# Shaping a minibinder against spermidine N(1)-acetyltransferase

The target is a spermidine N(1)-acetyltransferase from Thermaceae, an enzyme that acetylates polyamines.

Target sequence: MTLTGQERVQLRPVDLDDANKIQRWYAEPQVVEYAIIQPFLGYSLSEVQDLIKKWLGRDDRKLYVVKALEQNCDAGLVFLEHIDWKNRAVKIALLIGEPELRGRGLGQAALRSVIQLGCHDWGLHRLGANCLATNQVMIRCLEQVGFVQEGVMREAVLRHGRYQDLRIYSHINELHRTW

Starting binder, a helical minibinder of 77 residues: MSLLDLYEKNNRKLRKIMRKTPSPKERKAYFKFLDFWADLKDENPDASEEELKKMLDEEFEKAKKELEEIEEEEKKQ

Co-folded model of the target and the binder:
């Protein structure tokens, strides 16, 4: 739980009752187009429940629901994967699934919440994030909250018959810098 | 409360003791706690979750005491 008195979102752990909204979110065109992680795409409700269990069965993964506090509803997902406690690093992914909740700064608020969780609550040093080079909204969100582009994986993702570049971003925890 | 939840709670408490820009001594003490966490399960493969929690709380108390002592010493400077 990363709630502060001024936060616009809350990250809460996923549970199996979230399967219906997750299934719905992975039917949204913008999610299908831009989500880097698509473990739930095209599955029935019972299959999504099993996939949530499978995702959480690995010790190096977490999955959170983004709760929009002002709207009092669930807005999307934050994925944490490859949690590496020895190197103090994690990879993250984010989606805002509800179409009416896009364009309201909730992506930036969710990224700030995951930075709080990873860097401050867990003491991680590095948060990695990738996005499609065509995903201008996510690029702005990442850069606005302090992620820095480290590179491009050329033609790494095939979407709608076209290979797209994948941008590589990271956020470095200033508390942990040794310089 | 899970082992991770306990770690998260203890880590937040240590963060509150340290300055926003920690001194070299504060960072060293804090990193020792983080290294302890990173190795806890690997170094104790036969320990129960309750045994791991006890070990984590003991290391937390050591880290807390060390950070409090560093803060007092550095206020006098």

The site includes a helical stretch of the target, His120, Asp121 and Trp122, together with Trp85, Lys86, Arg88, Leu175 and His176. The binder's first helix lies against the helical stretch and Trp85, while its second crosses Trp85 and offers acidic side chains to Lys86 and Arg88.

None of these binders has been made or tested, and all structures and binding effects are predictions. Each variant carries substitutions in the binder and is compared with the template, the best design up to that point.

## R12K/Y30F/D39E

What do three conservative substitutions, R12K/Y30F/D39E, do to the starting binder? They are predicted to weaken binding greatly. Lys12 fails to keep the salt bridge from Arg12 to the target's Asp121, although Glu39 still pairs with the target's Lys86. Position 30 remains marginal. The binder shifts, with its Tyr7 leaving the target's Trp122 and its first helix engaging the target's Asp59 and Lys62. Similar side chains do not guarantee a similar pose.

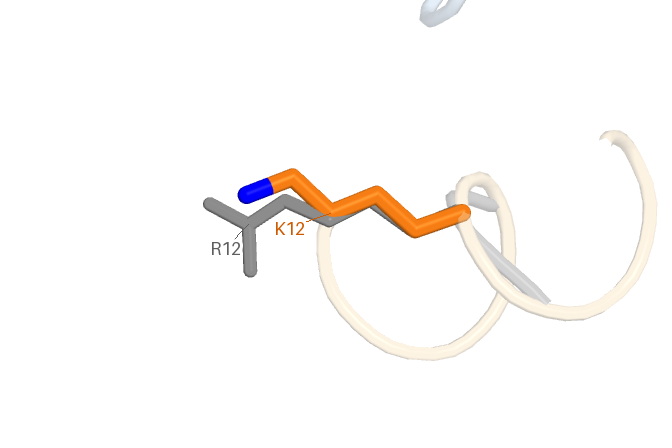
R12K with the old binder laid onto the new pose, old side chain gray and new orange; target residues, blue in close-ups, are too distant to be drawn here. These views use one predicted model apiece and draw its polar contacts as dashes; some don't hold up in repeat predictions, and the text doesn't count them.

## E8D/F31H/A38K

How does the starting binder take E8D/F31H/A38K? The variant underperforms badly in silico, and no reliable placement emerges. Asp8 shortens a side chain that reached the target's Trp122, His31 adds polarity where phenylalanine rested on the target's Arg88 and His176, and Lys38 brings bulk and positive charge beside the target's Lys86. Any of these could be responsible.

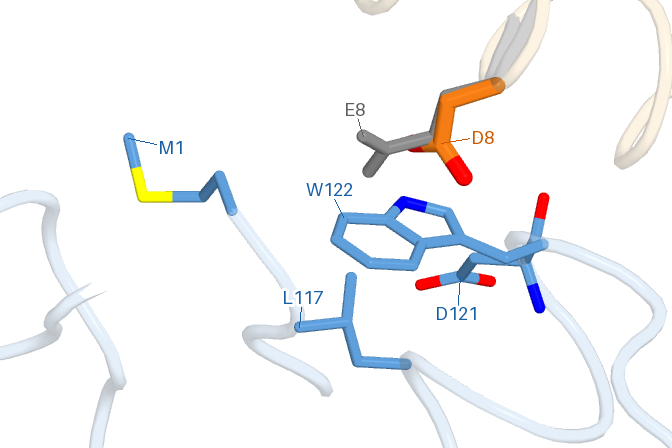
E8D, with the variant laid onto the earlier pose, near the target's Leu117, Asp121 and Trp122.

## R12V/R15L/P24E

What happens when R12V/R15L/P24E replaces two first-helix arginines and a second-helix proline? The combination is predicted to strengthen binding. Val12 gives up the salt bridge to the target's Asp121 and instead lies against both that residue and His120. Leu15 keeps contact with the target's His120 but not Leu175, and position 24 makes no lasting contact before or after.

Compact nonpolar groups may cover this stretch better than flexible arginines, though no substitution is isolated. This variant becomes the template.

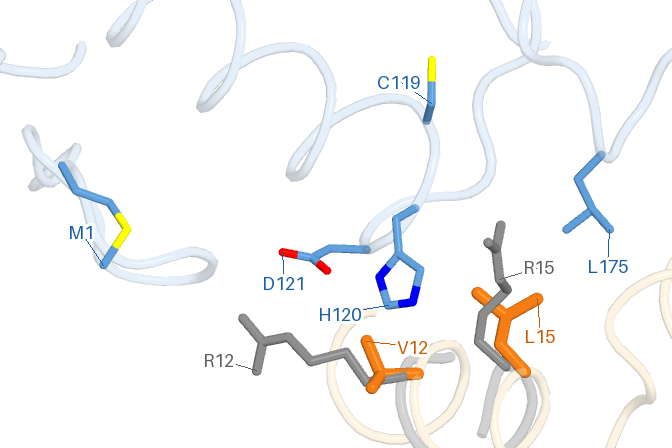
R12V and R15L beside the target's His120, Asp121 and Leu175.

## E8S/L15R

Does E8S/L15R, which shrinks one side chain and restores an arginine, move the prediction? It leaves predicted binding about the same. Glu8 had touched and hydrogen bonded to the target's Trp122, but sat near the like charge of Asp121. Neutral Ser8 bonds to that aspartate's backbone instead. Arg15 adds hydrogen bonds to the backbone of the target's Cys119 and His120 and regains Leu175. The new bonds bring no net gain, so the template stays.

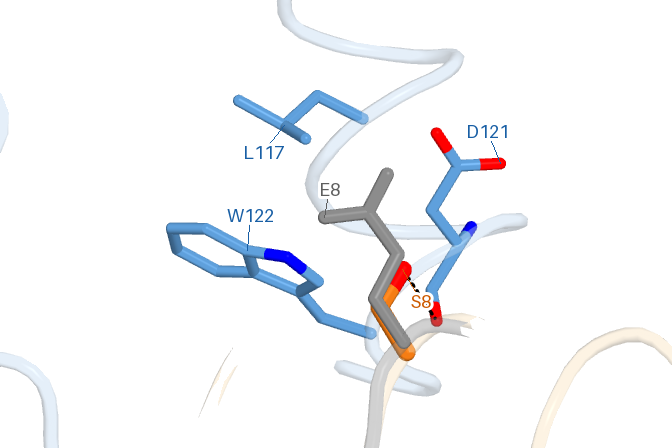
E8S near the target's Leu117, Asp121 and Trp122.

## E8N/A38V

How do an amide and a small branched side chain fare in E8N/A38V? Predicted binding weakens sharply, and the binder's position becomes uncertain. Asn8 removes the charge beside the target's Asp121, so removing it does not by itself ensure a gain. Ala38 sits against the target's Trp85 and Lys86, where valine may be too bulky, and valine is also a poorer helix former.

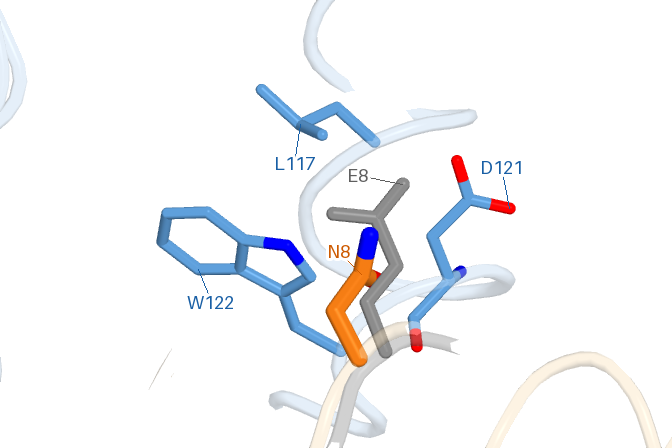
E8N alongside the target's Leu117, Asp121 and Trp122.

## L4G/R27E

What follows from L4G/R27E, one substitution in each contacting helix? The variant falls far short of the template in silico, with no dependable pose. The binder's Leu4 had covered the target's Lys62, Trp85 and Trp122, and glycine has no side chain to offer them. Arg27 only grazed the target's Trp179, making the lost leucine the likelier cause, although the charge reversal could contribute.

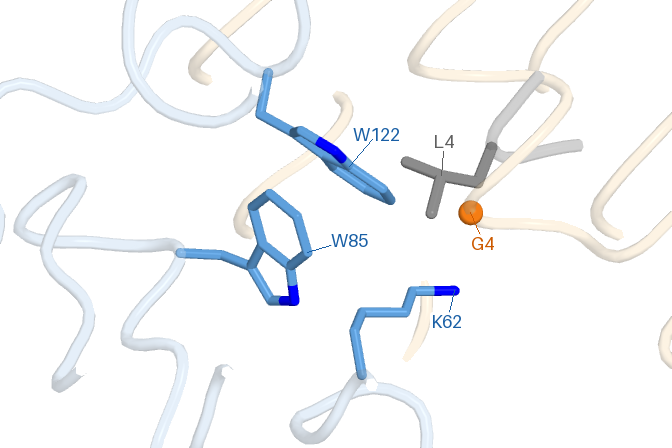
L4G facing the target's Lys62, Trp85 and Trp122.

## L4S/E8L

Can L4S/E8L move the leucine one turn along the first helix? The move is predicted to weaken binding. Ser4 leaves the target's two tryptophans and hydrogen bonds to its Asp59 and Lys62. Leu8 rests on the target's Asp121 and Trp122 without glutamate's hydrogen bond, and the binder's Val12 loses the target's His120. Exposed polar bonds, which compete with water, probably make a poor exchange for covering aromatic rings.

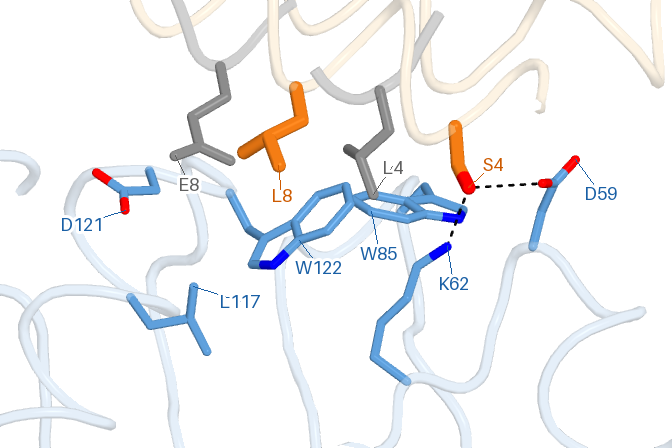
L4S and E8L among the target's Asp59, Lys62, Trp85, Asp121 and Trp122.

## L15R/W37F

What if arginine returns alongside a smaller aromatic ring, in L15R/W37F? This variant underperforms in silico. Position 15 still touches the target's His120, and position 37 its Trp85, so the contacts do not explain the decline. Arg15 does not repeat the backbone bonds it made in E8S/L15R.

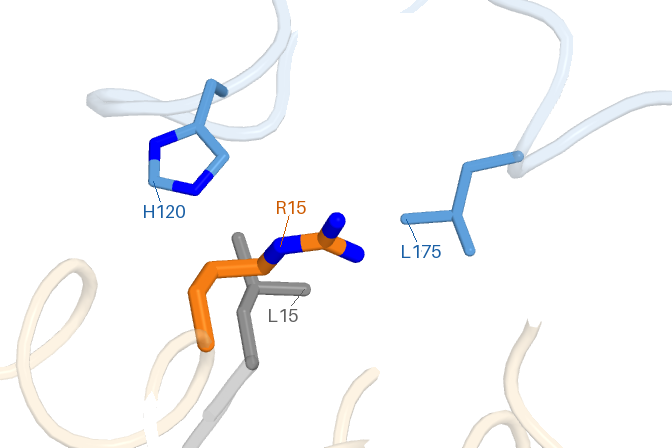
L15R near the target's His120 and Leu175.

## L4K/Y7W/L15F

How does the first helix handle the larger side chains of L4K/Y7W/L15F? A large loss of binding is predicted, and no trustworthy complex forms. Lys4 puts positive charge near the target's Lys62 and tryptophans. Trp7 lacks the hydroxyl with which tyrosine can bond to the backbone of the target's Trp122, and Phe15 may crowd the target's His120. Their separate costs are unknown.

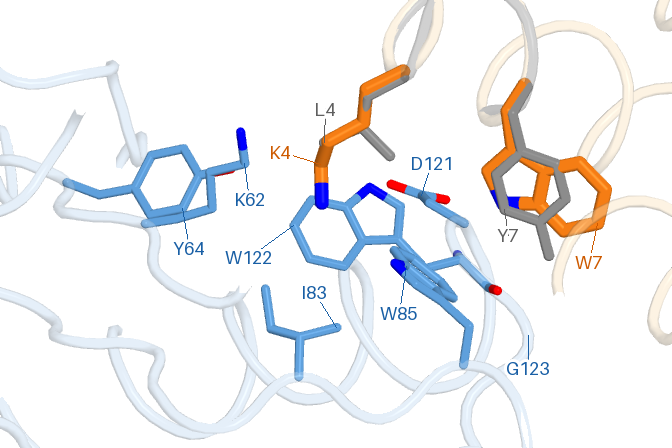
Y7W and L4K, with the variant laid onto the earlier pose, near the target's Lys62, Trp85 and Trp122.

## E8K/D35S/D39I

What comes of replacing three acidic residues through E8K/D35S/D39I? The variant underperforms by a wide margin in silico and cannot be placed with confidence. Lys8 could in principle complement the target's Asp121. However, Ser35 and Ile39 cannot form the salt bridges that the aspartates made with the target's Arg88 and Lys86, which may matter more.

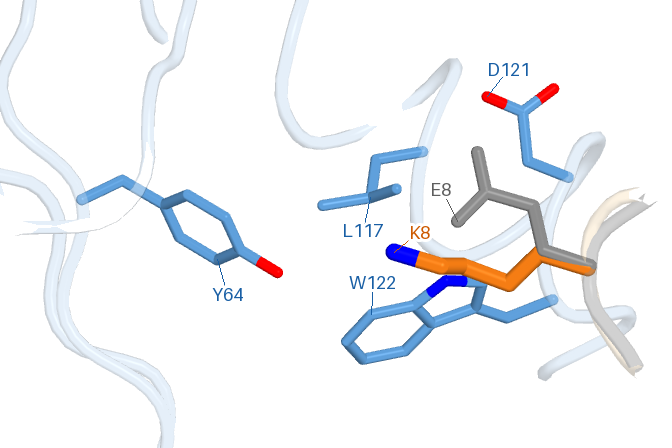
E8K, with the variant laid onto the earlier pose, near the target's Asp121 and Trp122.

## E8K/D35F

Is the answer different for E8K/D35F, which leaves the binder's Asp39 alone? Binding is again predicted to weaken greatly. Lys8 does form a salt bridge with the target's Asp121 and still touches Trp122. Phe35, though, finds no steady partner, and the bridge to the target's Arg88 is gone. Since the lysine makes reasonable contacts, suspicion falls mainly on the loss of Asp35.

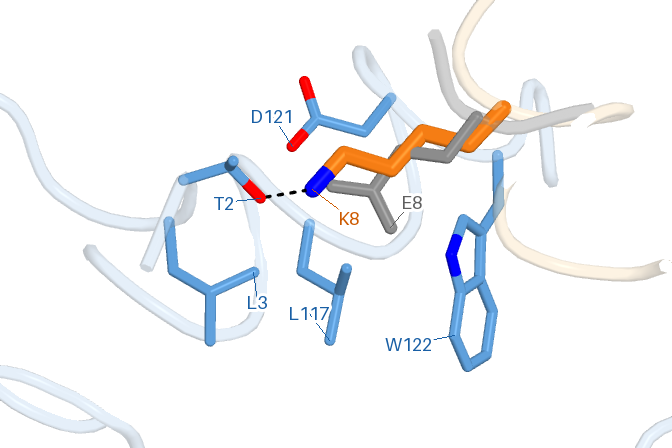
E8K beside the target's Leu117, Asp121 and Trp122.

## N11V/L34M

Where does N11V/L34M leave the design? It lands far below the template in silico, without a convincing pose. The binder's Asn11 had hydrogen bonded to the backbone of the target's His120 and Asp121, which valine's side chain cannot do. Met34 puts a longer, more flexible chain where leucine met the target's Arg88. Leaving backbone groups without a partner is a plausible cost, though either substitution may contribute.

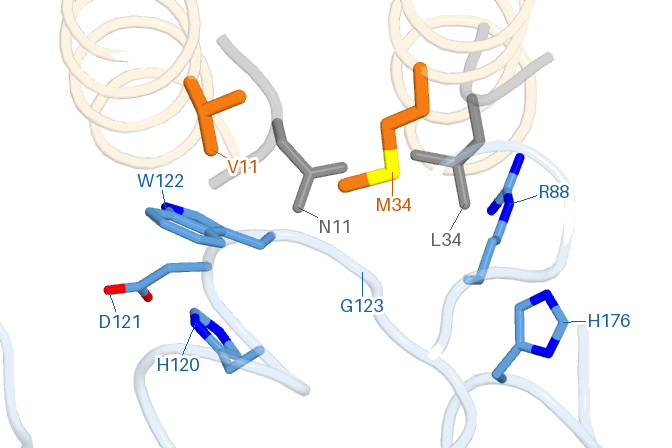
L34M and N11V near the target's Arg88, His120, Asp121 and Gly123.

## Y7V/E8L/D42E

What is the effect of Y7V/E8L/D42E? It is predicted to weaken binding severely. Val7 keeps none of tyrosine's contacts with the target's Trp85 and Trp122, and Glu42 loses the bridge to the target's Lys86. The binder slides so that its Leu8 occupies the tryptophans and its Leu4 moves off them toward the target's Asp59. As with R12K/Y30F/D39E, a shifted pose accompanies lost contact at position 7, suggesting that tyrosine helps hold the helix in register.

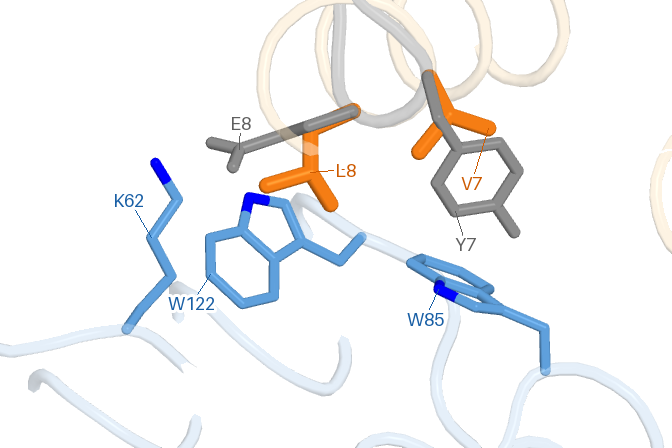
E8L and Y7V, with the old binder laid onto the new pose, near the target's Lys62, Trp85 and Trp122.

## N11H/R27P

How do histidine and proline behave in N11H/R27P? The variant performs about as well as the template in silico. His11 preserves the hydrogen bonds to the backbone of the target's His120 and Asp121 and also touches Gly123. Pro27 settles against the target's Trp179, which arginine only brushed. The contrast with valine suggests that hydrogen bonding matters at position 11. The template is retained.

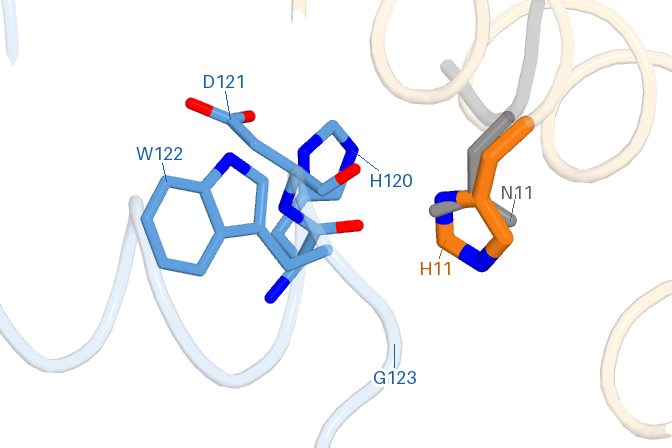
N11H beside the target's His120, Asp121, Trp122 and Gly123.

## L34F/D35E/D42V

What does reworking the second helix with L34F/D35E/D42V achieve? Predicted binding drops steeply. Phe34 spreads from the target's Arg88 onto Trp85 and Gly123, but Glu35 scarcely meets Arg88, and Val42 cannot pair with the target's Lys86. The binder's Asn11, Val12 and Leu15 all lose the target's His120. The larger ring may lever the first helix away, and keeping a negative charge at position 35 does not preserve the bridge here.

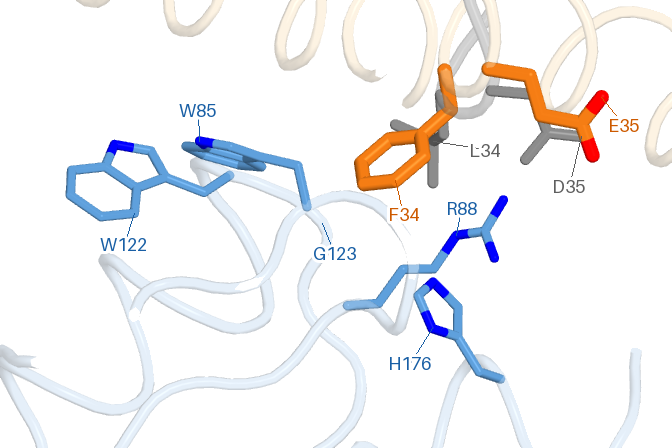
L34F and D35E near the target's Trp85, Arg88 and Gly123.

## E8S/E26A

What happens when serine has a different partner, in E8S/E26A? This variant outperforms the template in silico and replaces it. Ser8 again bonds to the backbone of the target's Asp121, removing a nearby like charge. Position 26 has no steady contact before or after, while the binder's Arg19 gains contact with the target's Leu175.

Serine is the likelier contributor, though alanine could stabilize the second helix. The earlier tie for E8S/L15R may mean that arginine offset a benefit from serine.

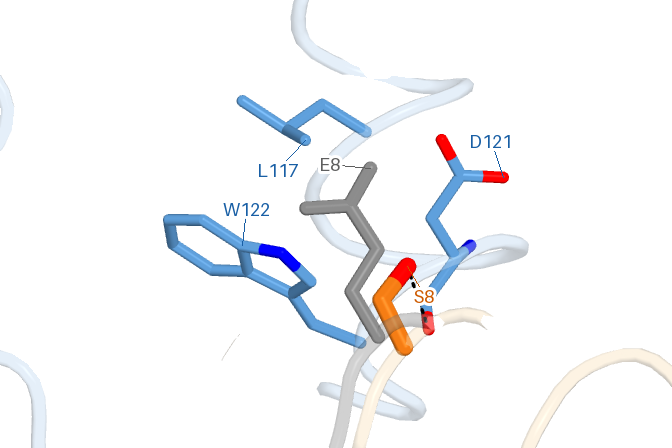
E8S next to the target's Leu117, Asp121 and Trp122.

## R27A/D39R

How does the new template respond to R27A/D39R? Predicted binding is essentially unchanged. Position 27 has no steady partner as arginine or alanine. Arg39 gives up the salt bridge to the target's Lys86, and the binder's Ala38 loses that lysine too. This bridge therefore seems dispensable here, which strengthens the suspicion that position 35 mattered in E8K/D35S/D39I. Neither substitution is kept.

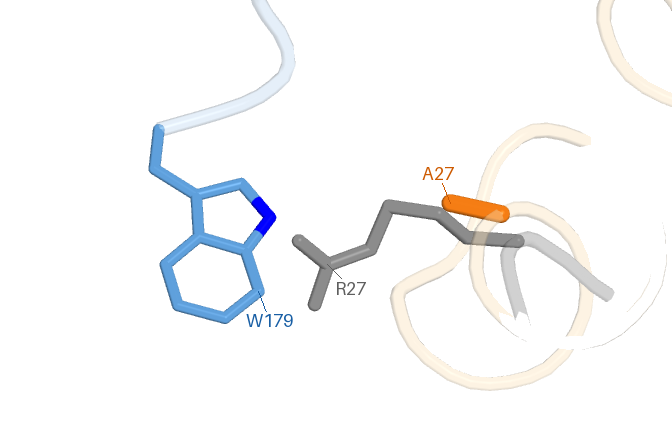
R27A near the target's Trp179.

## R27Q/E71V

What do R27Q/E71V, in the second and third helices, bring? They are predicted to strengthen binding, and both are carried forward. Where arginine made no lasting contact, Gln27 lies against the target's His176, Arg177 and Trp179 and hydrogen bonds to the Arg177 backbone. The binder's Arg19 and Thr21 also gain backbone hydrogen bonds with Arg177, despite the like charges of the two arginines.

Position 71 makes no steady target contact. The gain therefore probably comes from a neutral amide engaging the target's terminal loop, although glutamine is not tested alone.

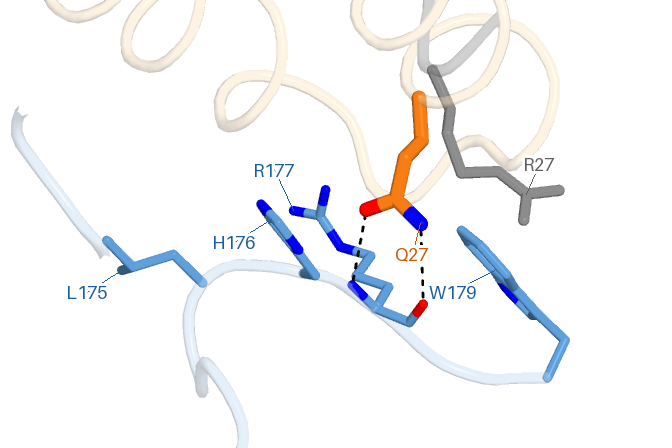
R27Q among the target's Leu175, His176, Arg177 and Trp179.

## The resulting design

The best design overall carries E8S/R12V/R15L/P24E/E26A/R27Q/E71V. It far outperforms the starting binder in silico, and its interface is predicted with confidence.

Its sequence: MSLLDLYSKNNVKLLKIMRKTPSEKAQKAYFKFLDFWADLKDENPDASEEELKKMLDEEFEKAKKELEEIVEEEKKQ

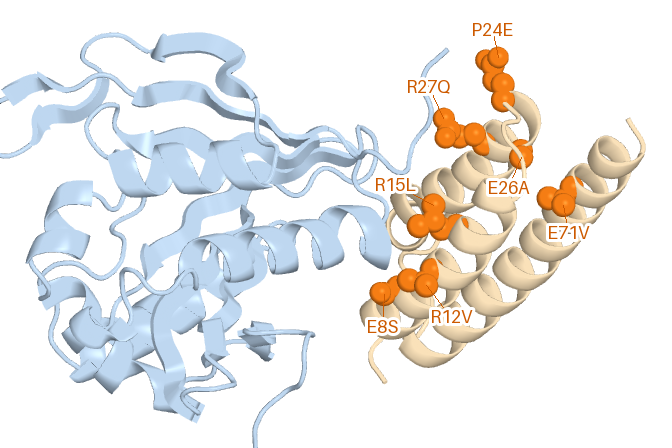
The final complex, target pale blue and binder pale orange, with side chains that differ from the start shown as orange spheres.

## What the target wants from a binder

Because substitutions come in groups, these preferences are inferences. The predictions favor covering the target's Trp85 and Trp122 with the binder's Leu4 and Tyr7, with Trp37 and a small Ala38 also against Trp85. Along the target's His120 and Asp121, they favor a small, neutral Ser8, a hydrogen-bonding asparagine or histidine at position 11, and nonpolar Val12 and Leu15.

At the target's Arg88, they favor the binder's Phe31 and Leu34 for packing and Asp35 for a salt bridge. The bridge from position 39 to the target's Lys86 looks less important. The binder's Gln27, supported by Arg19 and Thr21, extends the interface along the target's loop from Leu175 to Trp179.

The predictions argue against stripping the nonpolar anchors from the first helix, removing hydrogen bonding at position 11, enlarging positions 34 and 38, or replacing Asp35, even with glutamate. A new contact is not enough if it costs the binder those that hold it in place.